# Designing a nanobody against a cytoplasmic protein of the Brucella/Ochrobactrum group

The target was a cytoplasmic protein from the Brucella/Ochrobactrum group, possibly a single domain of it.

Target sequence: MDDTASFPEMEDGEDMETATRSETVAYIEQMLEQLSLMAKSMNYVLLAYMIEIALIEAREALHNEAES

Starting nanobody, numbered sequentially along the chain: QVQLVESGGGSVQAGGSLRLSCVASGDTFTLRLVGWFRQAPGKEREGVAALYVSDGSTYYADSVKGRFTVSLDNAKNTVYLQMNSLKPEDTALYYCAAYASRPGPGGLRRRYHYWGQGTQVTVSA

Predicted starting complex, target first:
Amino acid sequence: MDDTASFPEMEDGEDMETATRSETVAYIEQMLEQLSLMAKSMNYVLLAYMIEIALIEAREALHNEAES
Amino acid sequence: QVQLVESGGGSVQAGGSLRLSCVASGDTFTLRLVGWFRQAPGKEREGVAALYVSDGSTYYADSVKGRFTVSLDNAKNTVYLQMNSLKPEDTALYYCAAYASRPGPGGLRRRYHYWGQGTQVTVSA
């Protein structure tokens, strides 16, 4: 019965495409953008502020992936 | 280094207004996110207002929305908090905060968060 739930393997090997890393960072940026909007809509100023810092960092990471 | 210095605090009666200023100074930097926070005696520090520099969007705590306005003068690297219709519960030490980018070696950007020292606002009934 416990046939192992096959967890998708996360590939991060040498022949892994740069787009895969870029796609992951872009997804993180998109999720953080939505969380930021949610926090702002609730007027959770400190939470929104902290999420905005994370969002800035995600955008920097996305920029760095595009340049490699 | 970037230094944040607040001013404009003081004592005012309920219903009055104050304008806080926060001057950011130092070597080459670009402000990315700025905010105002406050802490009253015996209470936790809370977020009051913030401004995201890239698109100018602002957001406010419910307790101050409609009464306070945050703004930024990019030419002077100065963040303002206009406080109208002040209430005794607004009494607190007000801090400016900023997340800023600075140039780094090899064209890399470095980012840092800074706090000011605070300016006292006292609102009497």
């Amino acid at each position: 019965m416990d046939d192992t739930a096959s967890f998708p393997e996360m590939e991060d090997g040498e022949d892994m495409e740069t787009a895969t890393r870029s796609e992951t960072v872009a997804y993180i940026e998109q999720m953080l953008e939505q969380l930021s909007l949610m926090a702002k809509s609730m007027n959770y100023v400190l939470l929104a502020y902290m999420i905005e810092i994370a969002l800035i960092e995600a955008r920097e990471a996305l920029h760095n992936e595009a340049e490699s | 280094q970037v230094q944040l210095v607040e001013s404009g605090g003081g004592s005012v009666q309920a219903g009055g207004s104050l304008r806080l200023s926060c001057v950011a100074s130092g070597d080459t930097f670009t402000l990315r996110l700025v905010g105002w926070f406050r802490q009253a005696p015996g209470k936790e520090r809370e977020g009051v207002a913030a401004l995201y520099v890239s698109d100018g969007s602002t957001y406010y705590a419910d307790s101050v929305k409609g009464r306070f306005t945050v703004s930024l003068d990019n030419a002077k690297n100065t963040v303002y908090l206009q406080m109208n219709s002040l209430k005794p519960e607004d009494t607190a030490l007000y801090y400016c905060a900023a997340y800023a980018s600075r140039p780094g070696p090899g064209g890399l950007r470095r980012r840092y968060h800074y706090w000011g020292q605070g300016t006292q606002v006292t609102v009497s009934a």

All structures and effects described here were computed predictions, and none was measured in the laboratory.

## Variant 1

Y52T+R110K was predicted to stabilize the complex relative to the starting nanobody. In the binder's CDR2, Tyr52 had packed against target Glu52 and Ile56 and hydrogen-bonded to Arg59. The smaller threonine gave up these interactions for a hydrogen bond to target Glu52, whose carboxylate is a good acceptor for a hydroxyl.

Neither arginine nor lysine at CDR3 position 110 made steady contact, although neighboring Arg111 stopped packing against target Glu57. The new hydrogen bond was a plausible source of the gain, but the changes were not tested separately. This variant became the incumbent, the design to beat.

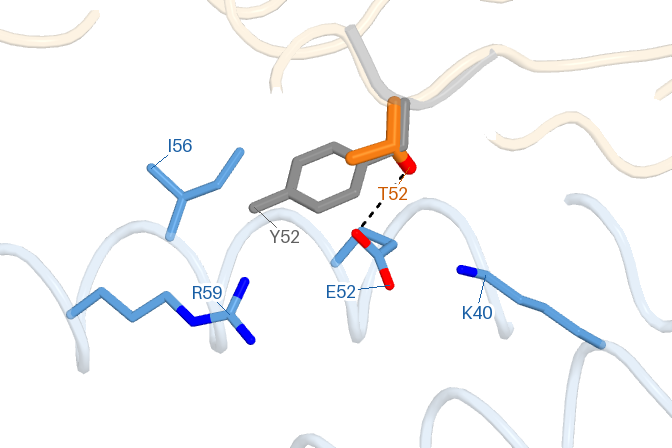
Y52T with target Lys40, Glu52, Ile56 and Arg59, showing the old side chain in gray, the new one in orange and target residues in blue. Here and below, any dashes link polar atoms that lie close in one sampled model; the description keeps to bonds found in a majority of the models.

## Variant 2

T52Y+Y99S was expected to hurt greatly, and no reliable binding arrangement emerged. In the incumbent, CDR3 Tyr99 lay against target Ile53, Ile56 and Glu57 and hydrogen-bonded to that glutamate. Serine keeps a hydroxyl but lacks the ring's reach and nonpolar surface. Since the starting nanobody had accommodated Tyr52, suspicion fell mainly on Y99S. Neither change was kept.

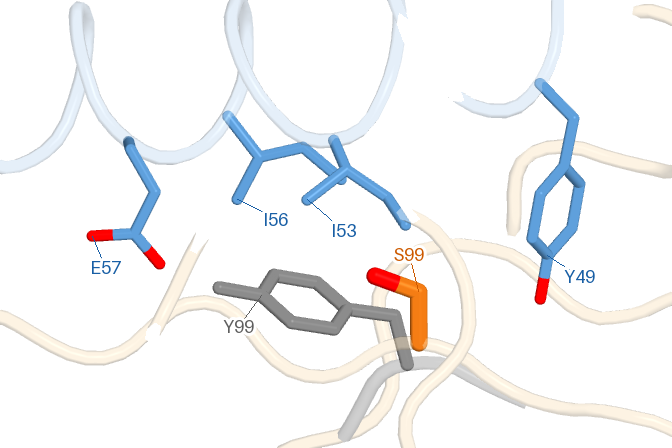
Y99S, laid onto the incumbent's pose, with target Tyr49, Ile53, Ile56 and Glu57.

## Variant 3

Y59W+A98V was expected to help. Tyr59 of CDR2 had rested on target Lys40, Val45 and Ala48. The larger tryptophan kept those partners, extended to Tyr49 and Glu52, and hydrogen-bonded to the backbone of Val45. CDR3 position 98 only grazed target Tyr49 as either alanine or valine.

The broader packing may have outweighed the loss of a hydrogen bond between framework Lys65 and target Asn43. Both changes passed into the new incumbent.

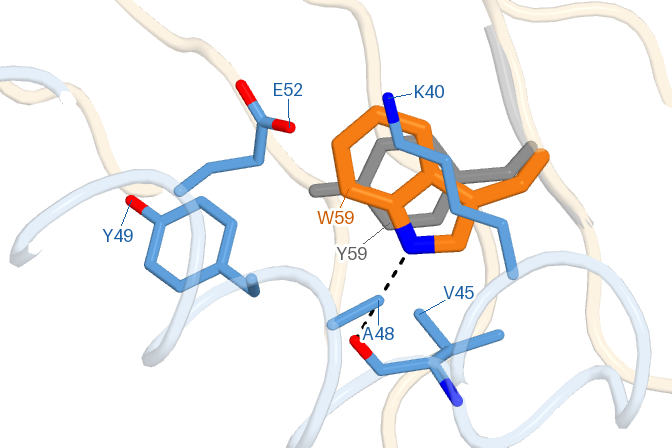
Y59W with target Lys40, Val45, Ala48, Tyr49 and Glu52.

## Variant 4

With L33W+G107R, the complex was predicted to be greatly destabilized and could not be modelled with confidence. Leu33 of CDR1 had nestled against target Tyr49, Glu52 and Ile53, where tryptophan may have been too bulky. Gly107 had no steady contact, but replacing it could have restricted the CDR3 backbone. The incumbent stood.

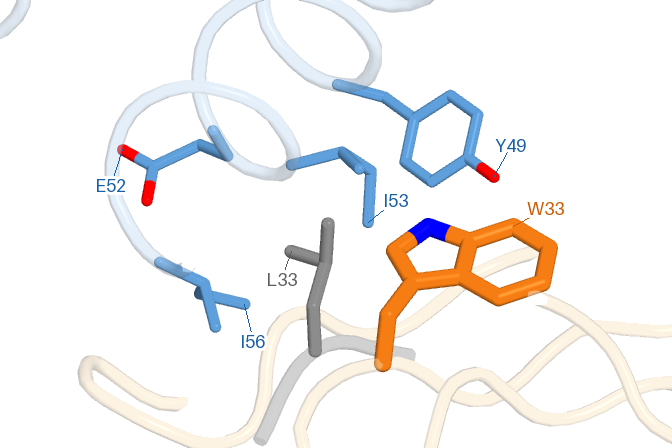
L33W with target Tyr49, Glu52, Ile53 and Ile56.

## Variant 5

W59V+R102Y was predicted to stabilize the complex. Valine at binder position 59 lost tryptophan's hydrogen bond and its reach to target Tyr49 and Glu52, but kept Lys40, Val45 and Ala48 and added Asn43. Binder Lys65 regained its hydrogen bond to Asn43, and Thr52 now packed against target Glu52. CDR3 position 102 had no lasting contact before or after.

A compact side chain may have let its neighbors settle more closely, although an indirect contribution from Tyr102 remained possible. This variant became the incumbent.

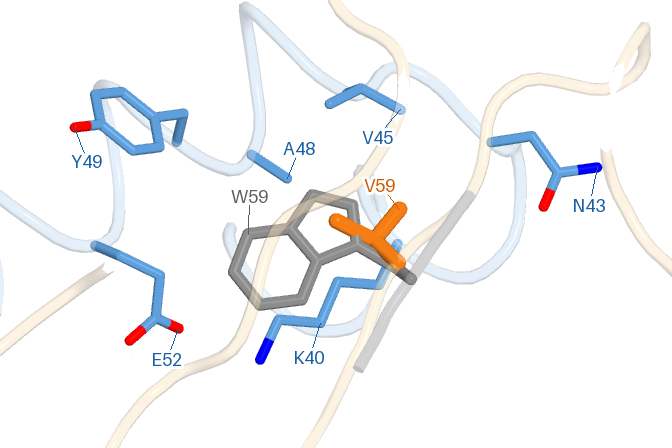
W59V with target Lys40, Asn43, Val45, Ala48, Tyr49 and Glu52.

## Variant 6

A large destabilization was predicted for A50E+S57K, which left the binder's placement uncertain. Both positions lay in CDR2. Ala50 had lightly brushed target Val45 and Tyr49, surroundings probably ill suited to a longer, charged side chain. Ser57 had hydrogen-bonded to target Lys40, and lysine would have replaced that acceptor with a like charge. Both changes were discarded.

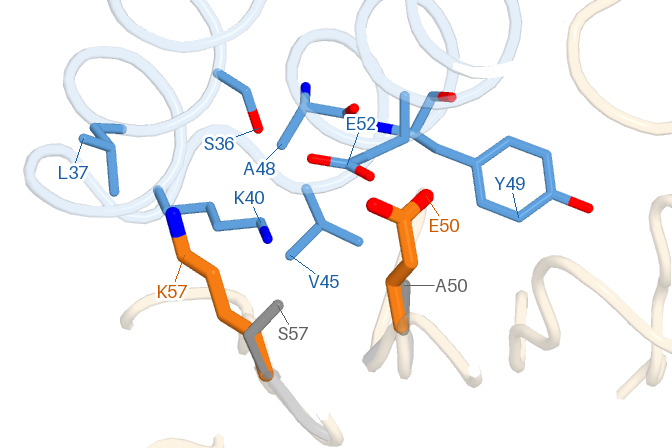
A50E+S57K, laid onto the incumbent's pose, with target residues including Lys40, Val45, Ala48 and Tyr49.

## Variant 7

R32F+L33P, both in CDR1, was expected to hurt severely. Arg32 had packed against target Ile56 and formed a salt bridge with Glu60, whereas phenylalanine merely skimmed Ile56. Pro33 kept leucine's partners but may have strained the loop.

CDR2 contacts also shifted. Thr52 lost its hydrogen bond to target Glu52 and met Lys40, while binder Val53 gained packing against Ile56 and a backbone hydrogen bond to Glu52. These additions evidently did not compensate, and the incumbent remained.

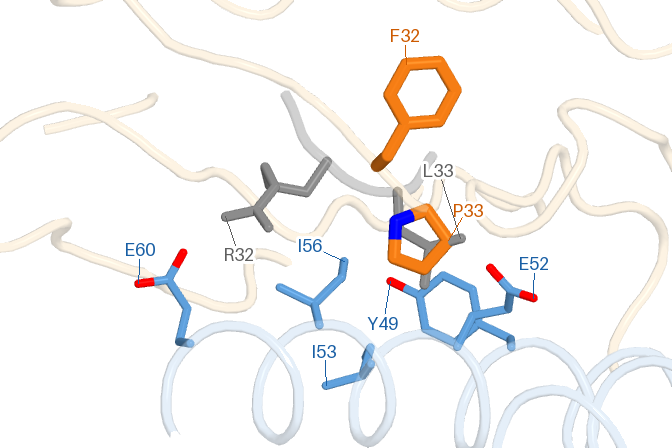
R32F+L33P with target Tyr49, Glu52, Ile53, Ile56 and Glu60.

## Variant 8

V59L+Y99L was predicted to destabilize the complex. Leu59 retained target Lys40 and Val45 but lost Asn43 and Ala48. Nearby, binder Thr52 lost its hold on target Glu52, and Ser57 its hydrogen bond to Lys40. Leu99 still covered target Ile53 and Ile56 but could not hydrogen-bond to Glu57. Keeping much of the hydrophobic packing was apparently insufficient without these polar contacts, and the variant was dropped.

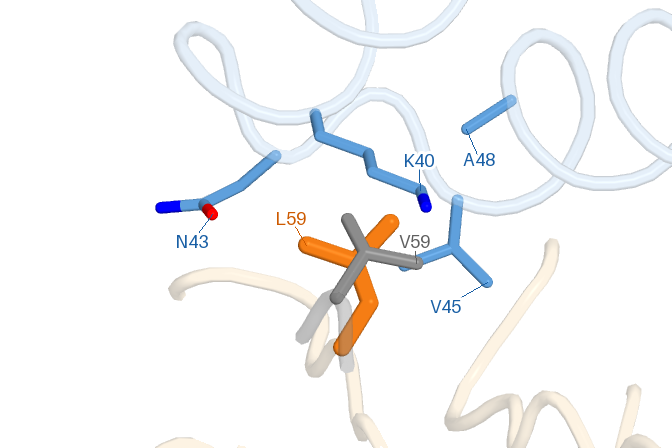
V59L with target Lys40, Asn43, Val45 and Ala48.

## Variant 9

S54L+L108N was predicted to leave stability essentially unchanged. Before and after, CDR2 position 54 only grazed target Arg59, and CDR3 position 108 only grazed Asn64. Such peripheral sites seemed indifferent to polarity, though opposing effects could have canceled. The incumbent was retained.

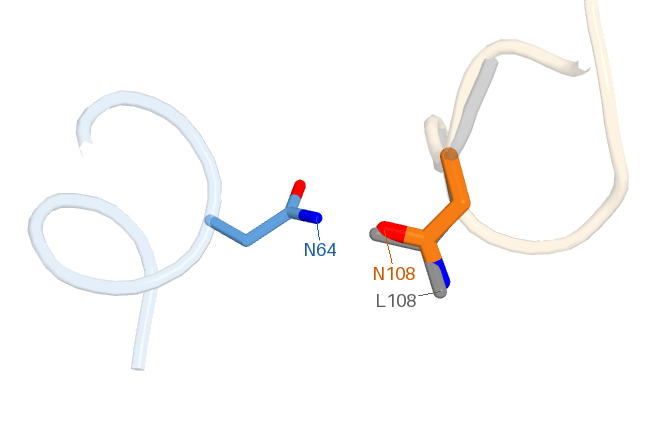
L108N with target Asn64.

## Variant 10

A97L+Y99K, both in CDR3, was expected to hurt badly and yielded no dependable model of the complex. Lysine might in principle have paired with target Glu57, but it would have put a flexible, charged chain where the binder's ring had covered Ile53 and Ile56. Leucine may also have crowded position 97, where alanine had only just reached target Tyr49. Neither change was adopted.

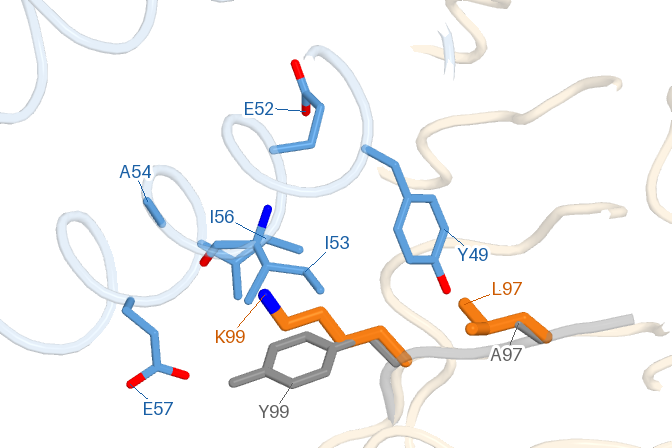
A97L+Y99K, laid onto the incumbent's pose, with target residues including Tyr49, Ile53, Ile56 and Glu57.

## Variant 11

S57Y+Y99I was predicted to destabilize the complex greatly. Tyr57 packed against target Lys40 but lacked serine's hydrogen bond to it. Ile99, like leucine before it, kept target Ile53 and Ile56 while losing the hydrogen bond to Glu57. Binder Leu33 also lost contact with Ile53. Packing again seemed a poor substitute for well-placed hydroxyls, and the incumbent stayed.

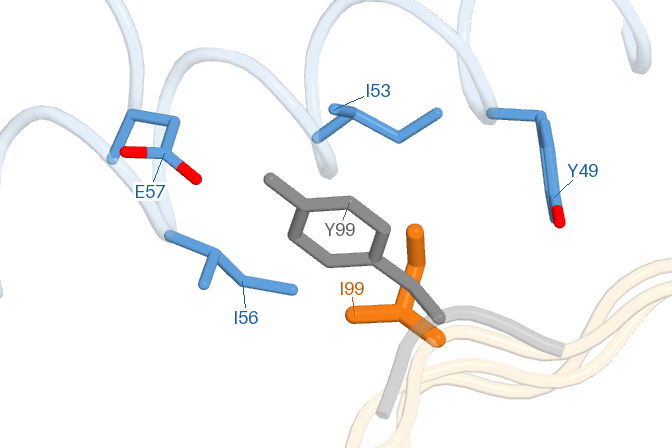
Y99I with target Tyr49, Ile53, Ile56 and Glu57.

## Variant 12

The pair R32N+A97M was expected to hurt. Short, neutral Asn32 lost the salt bridge to target Glu60 and scarcely reached Ile56. Met97 packed against target Tyr49 and binder Arg111 against Glu57, but Leu33 slipped from Ile53. The weakened CDR1 contacts probably outweighed the CDR3 gains, and the variant was set aside.

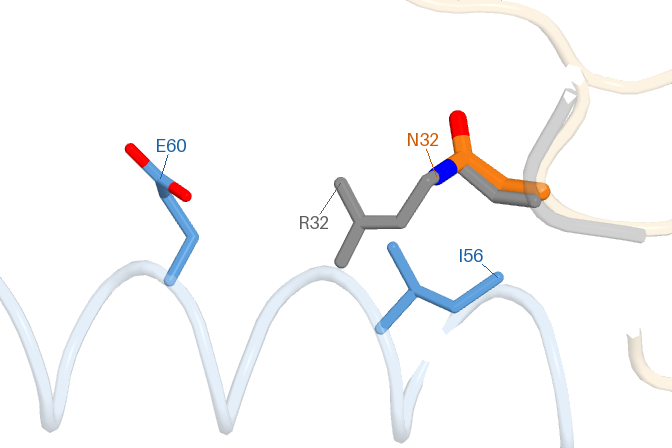
R32N with target Ile56 and Glu60.

## Variant 13

For L33H+H113F, the prediction was strong destabilization, with no trustworthy binding geometry. Both binder positions had contacted target Tyr49. His113 of CDR3 had packed against it and hydrogen-bonded to it, and phenylalanine's side chain could not supply that bond. Histidine at position 33 would have placed a polar ring in leucine's largely nonpolar site. Either change could have been responsible, and neither was kept.

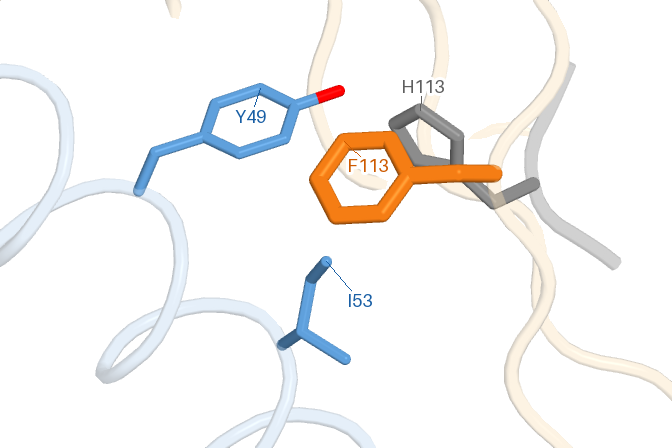
H113F, laid onto the incumbent's pose, with target Tyr49 and Ile53.

## Variant 14

V59Y+Y99E was expected to hurt greatly, and the binder could not be placed reliably. Tyr59 had been tolerated in the starting nanobody, making Glu99 the likelier cause. It would have removed the ring from target Ile53 and Ile56 and brought a negative charge toward Glu57. The incumbent held.

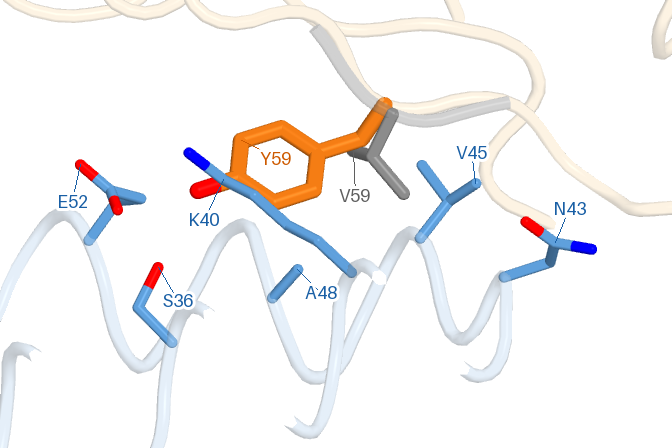
V59Y, laid onto the incumbent's pose, with target residues including Lys40, Asn43, Val45 and Ala48.

## Variant 15

Destabilization was predicted for L33E+G107I. Binder Glu33 still packed against target Tyr49 and Glu52, but lost Ile53 and sat close to Glu52's like charge. Binder Thr52 also lost its hydrogen bond to that glutamate. Ile107 just brushed target Asn64, while binder Ala50 and Tyr99 gained packing against Tyr49 and Glu57, respectively. Charge repulsion offered a plausible explanation, and the changes were discarded.

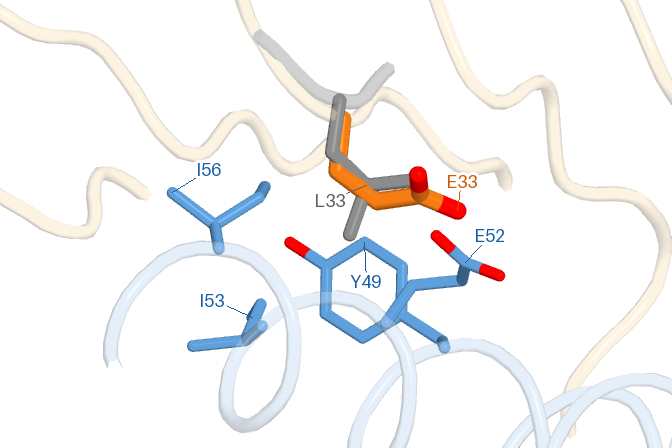
L33E with target Tyr49, Glu52, Ile53 and Ile56.

## Variant 16

R32Y+R109T was expected to hurt. Both binder arginines had formed salt bridges with target Glu60. Tyr32 preserved the packing against Ile56, but Thr109 in CDR3 made no steady contact. Added packing between binder Tyr99 and target Glu57 apparently did not offset the lost charge pairing, so the incumbent was kept.

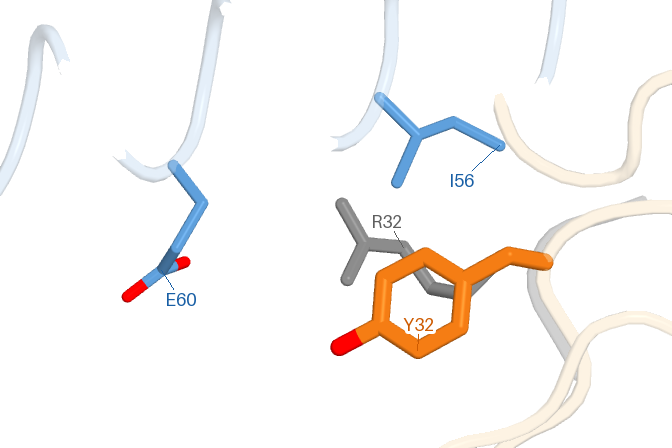
R32Y with target Ile56 and Glu60.

## The final design

Variant 5 was the best overall and was predicted to form a far more stable complex than the starting nanobody, with a confidently modelled interface. Relative to the start, it carried Y52T+Y59V+A98V+R102Y+R110K.

Final sequence: QVQLVESGGGSVQAGGSLRLSCVASGDTFTLRLVGWFRQAPGKEREGVAALTVSDGSTVYADSVKGRFTVSLDNAKNTVYLQMNSLKPEDTALYYCAVYASYPGPGGLRKRYHYWGQGTQVTVSA

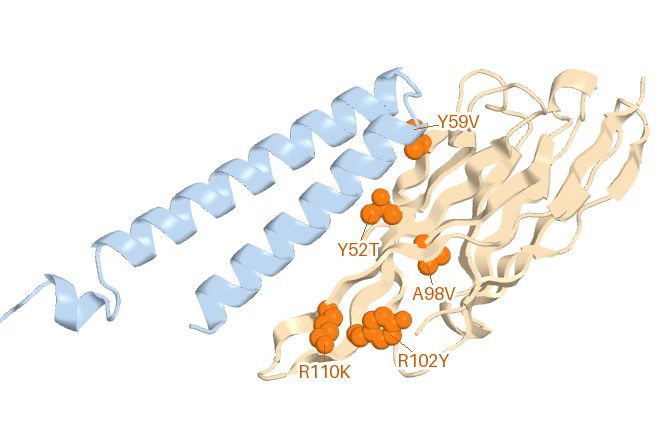
The whole final complex, with the target in pale blue, the binder in pale orange and side chains that differ from the start as orange spheres.

## What the target wants from a binder

Because changes came in pairs, individual preferences remained inferences. The predictions favored nonpolar cover for the target's helical surface, combined with matched polar partners. Binder Leu33 and framework Phe37 supplied that cover around target Leu46, Tyr49 and Ile53, while His113 hydrogen-bonded to Tyr49. Tyr99 combined a ring over Ile53 and Ile56 with a hydroxyl for Glu57, and every variant replacing it fared worse.

The target's acidic patch at Glu57 and Glu60 was best served by binder Arg32, Arg109 and Arg111. In CDR2, the predictions favored small hydroxyl-bearing residues, Thr52 for target Glu52 and Ser57 for Lys40. They also favored Val59 against the patch around Val45, with framework Asp62 and Lys65 hydrogen-bonding to target Asn43.

The predictions argued against placing like charges near target Lys40, Glu52 or Glu57, against bulky, polar or proline replacements for binder Leu33, and against giving up salt bridges to Glu60. Peripheral binder positions 54 and 108 appeared the most forgiving.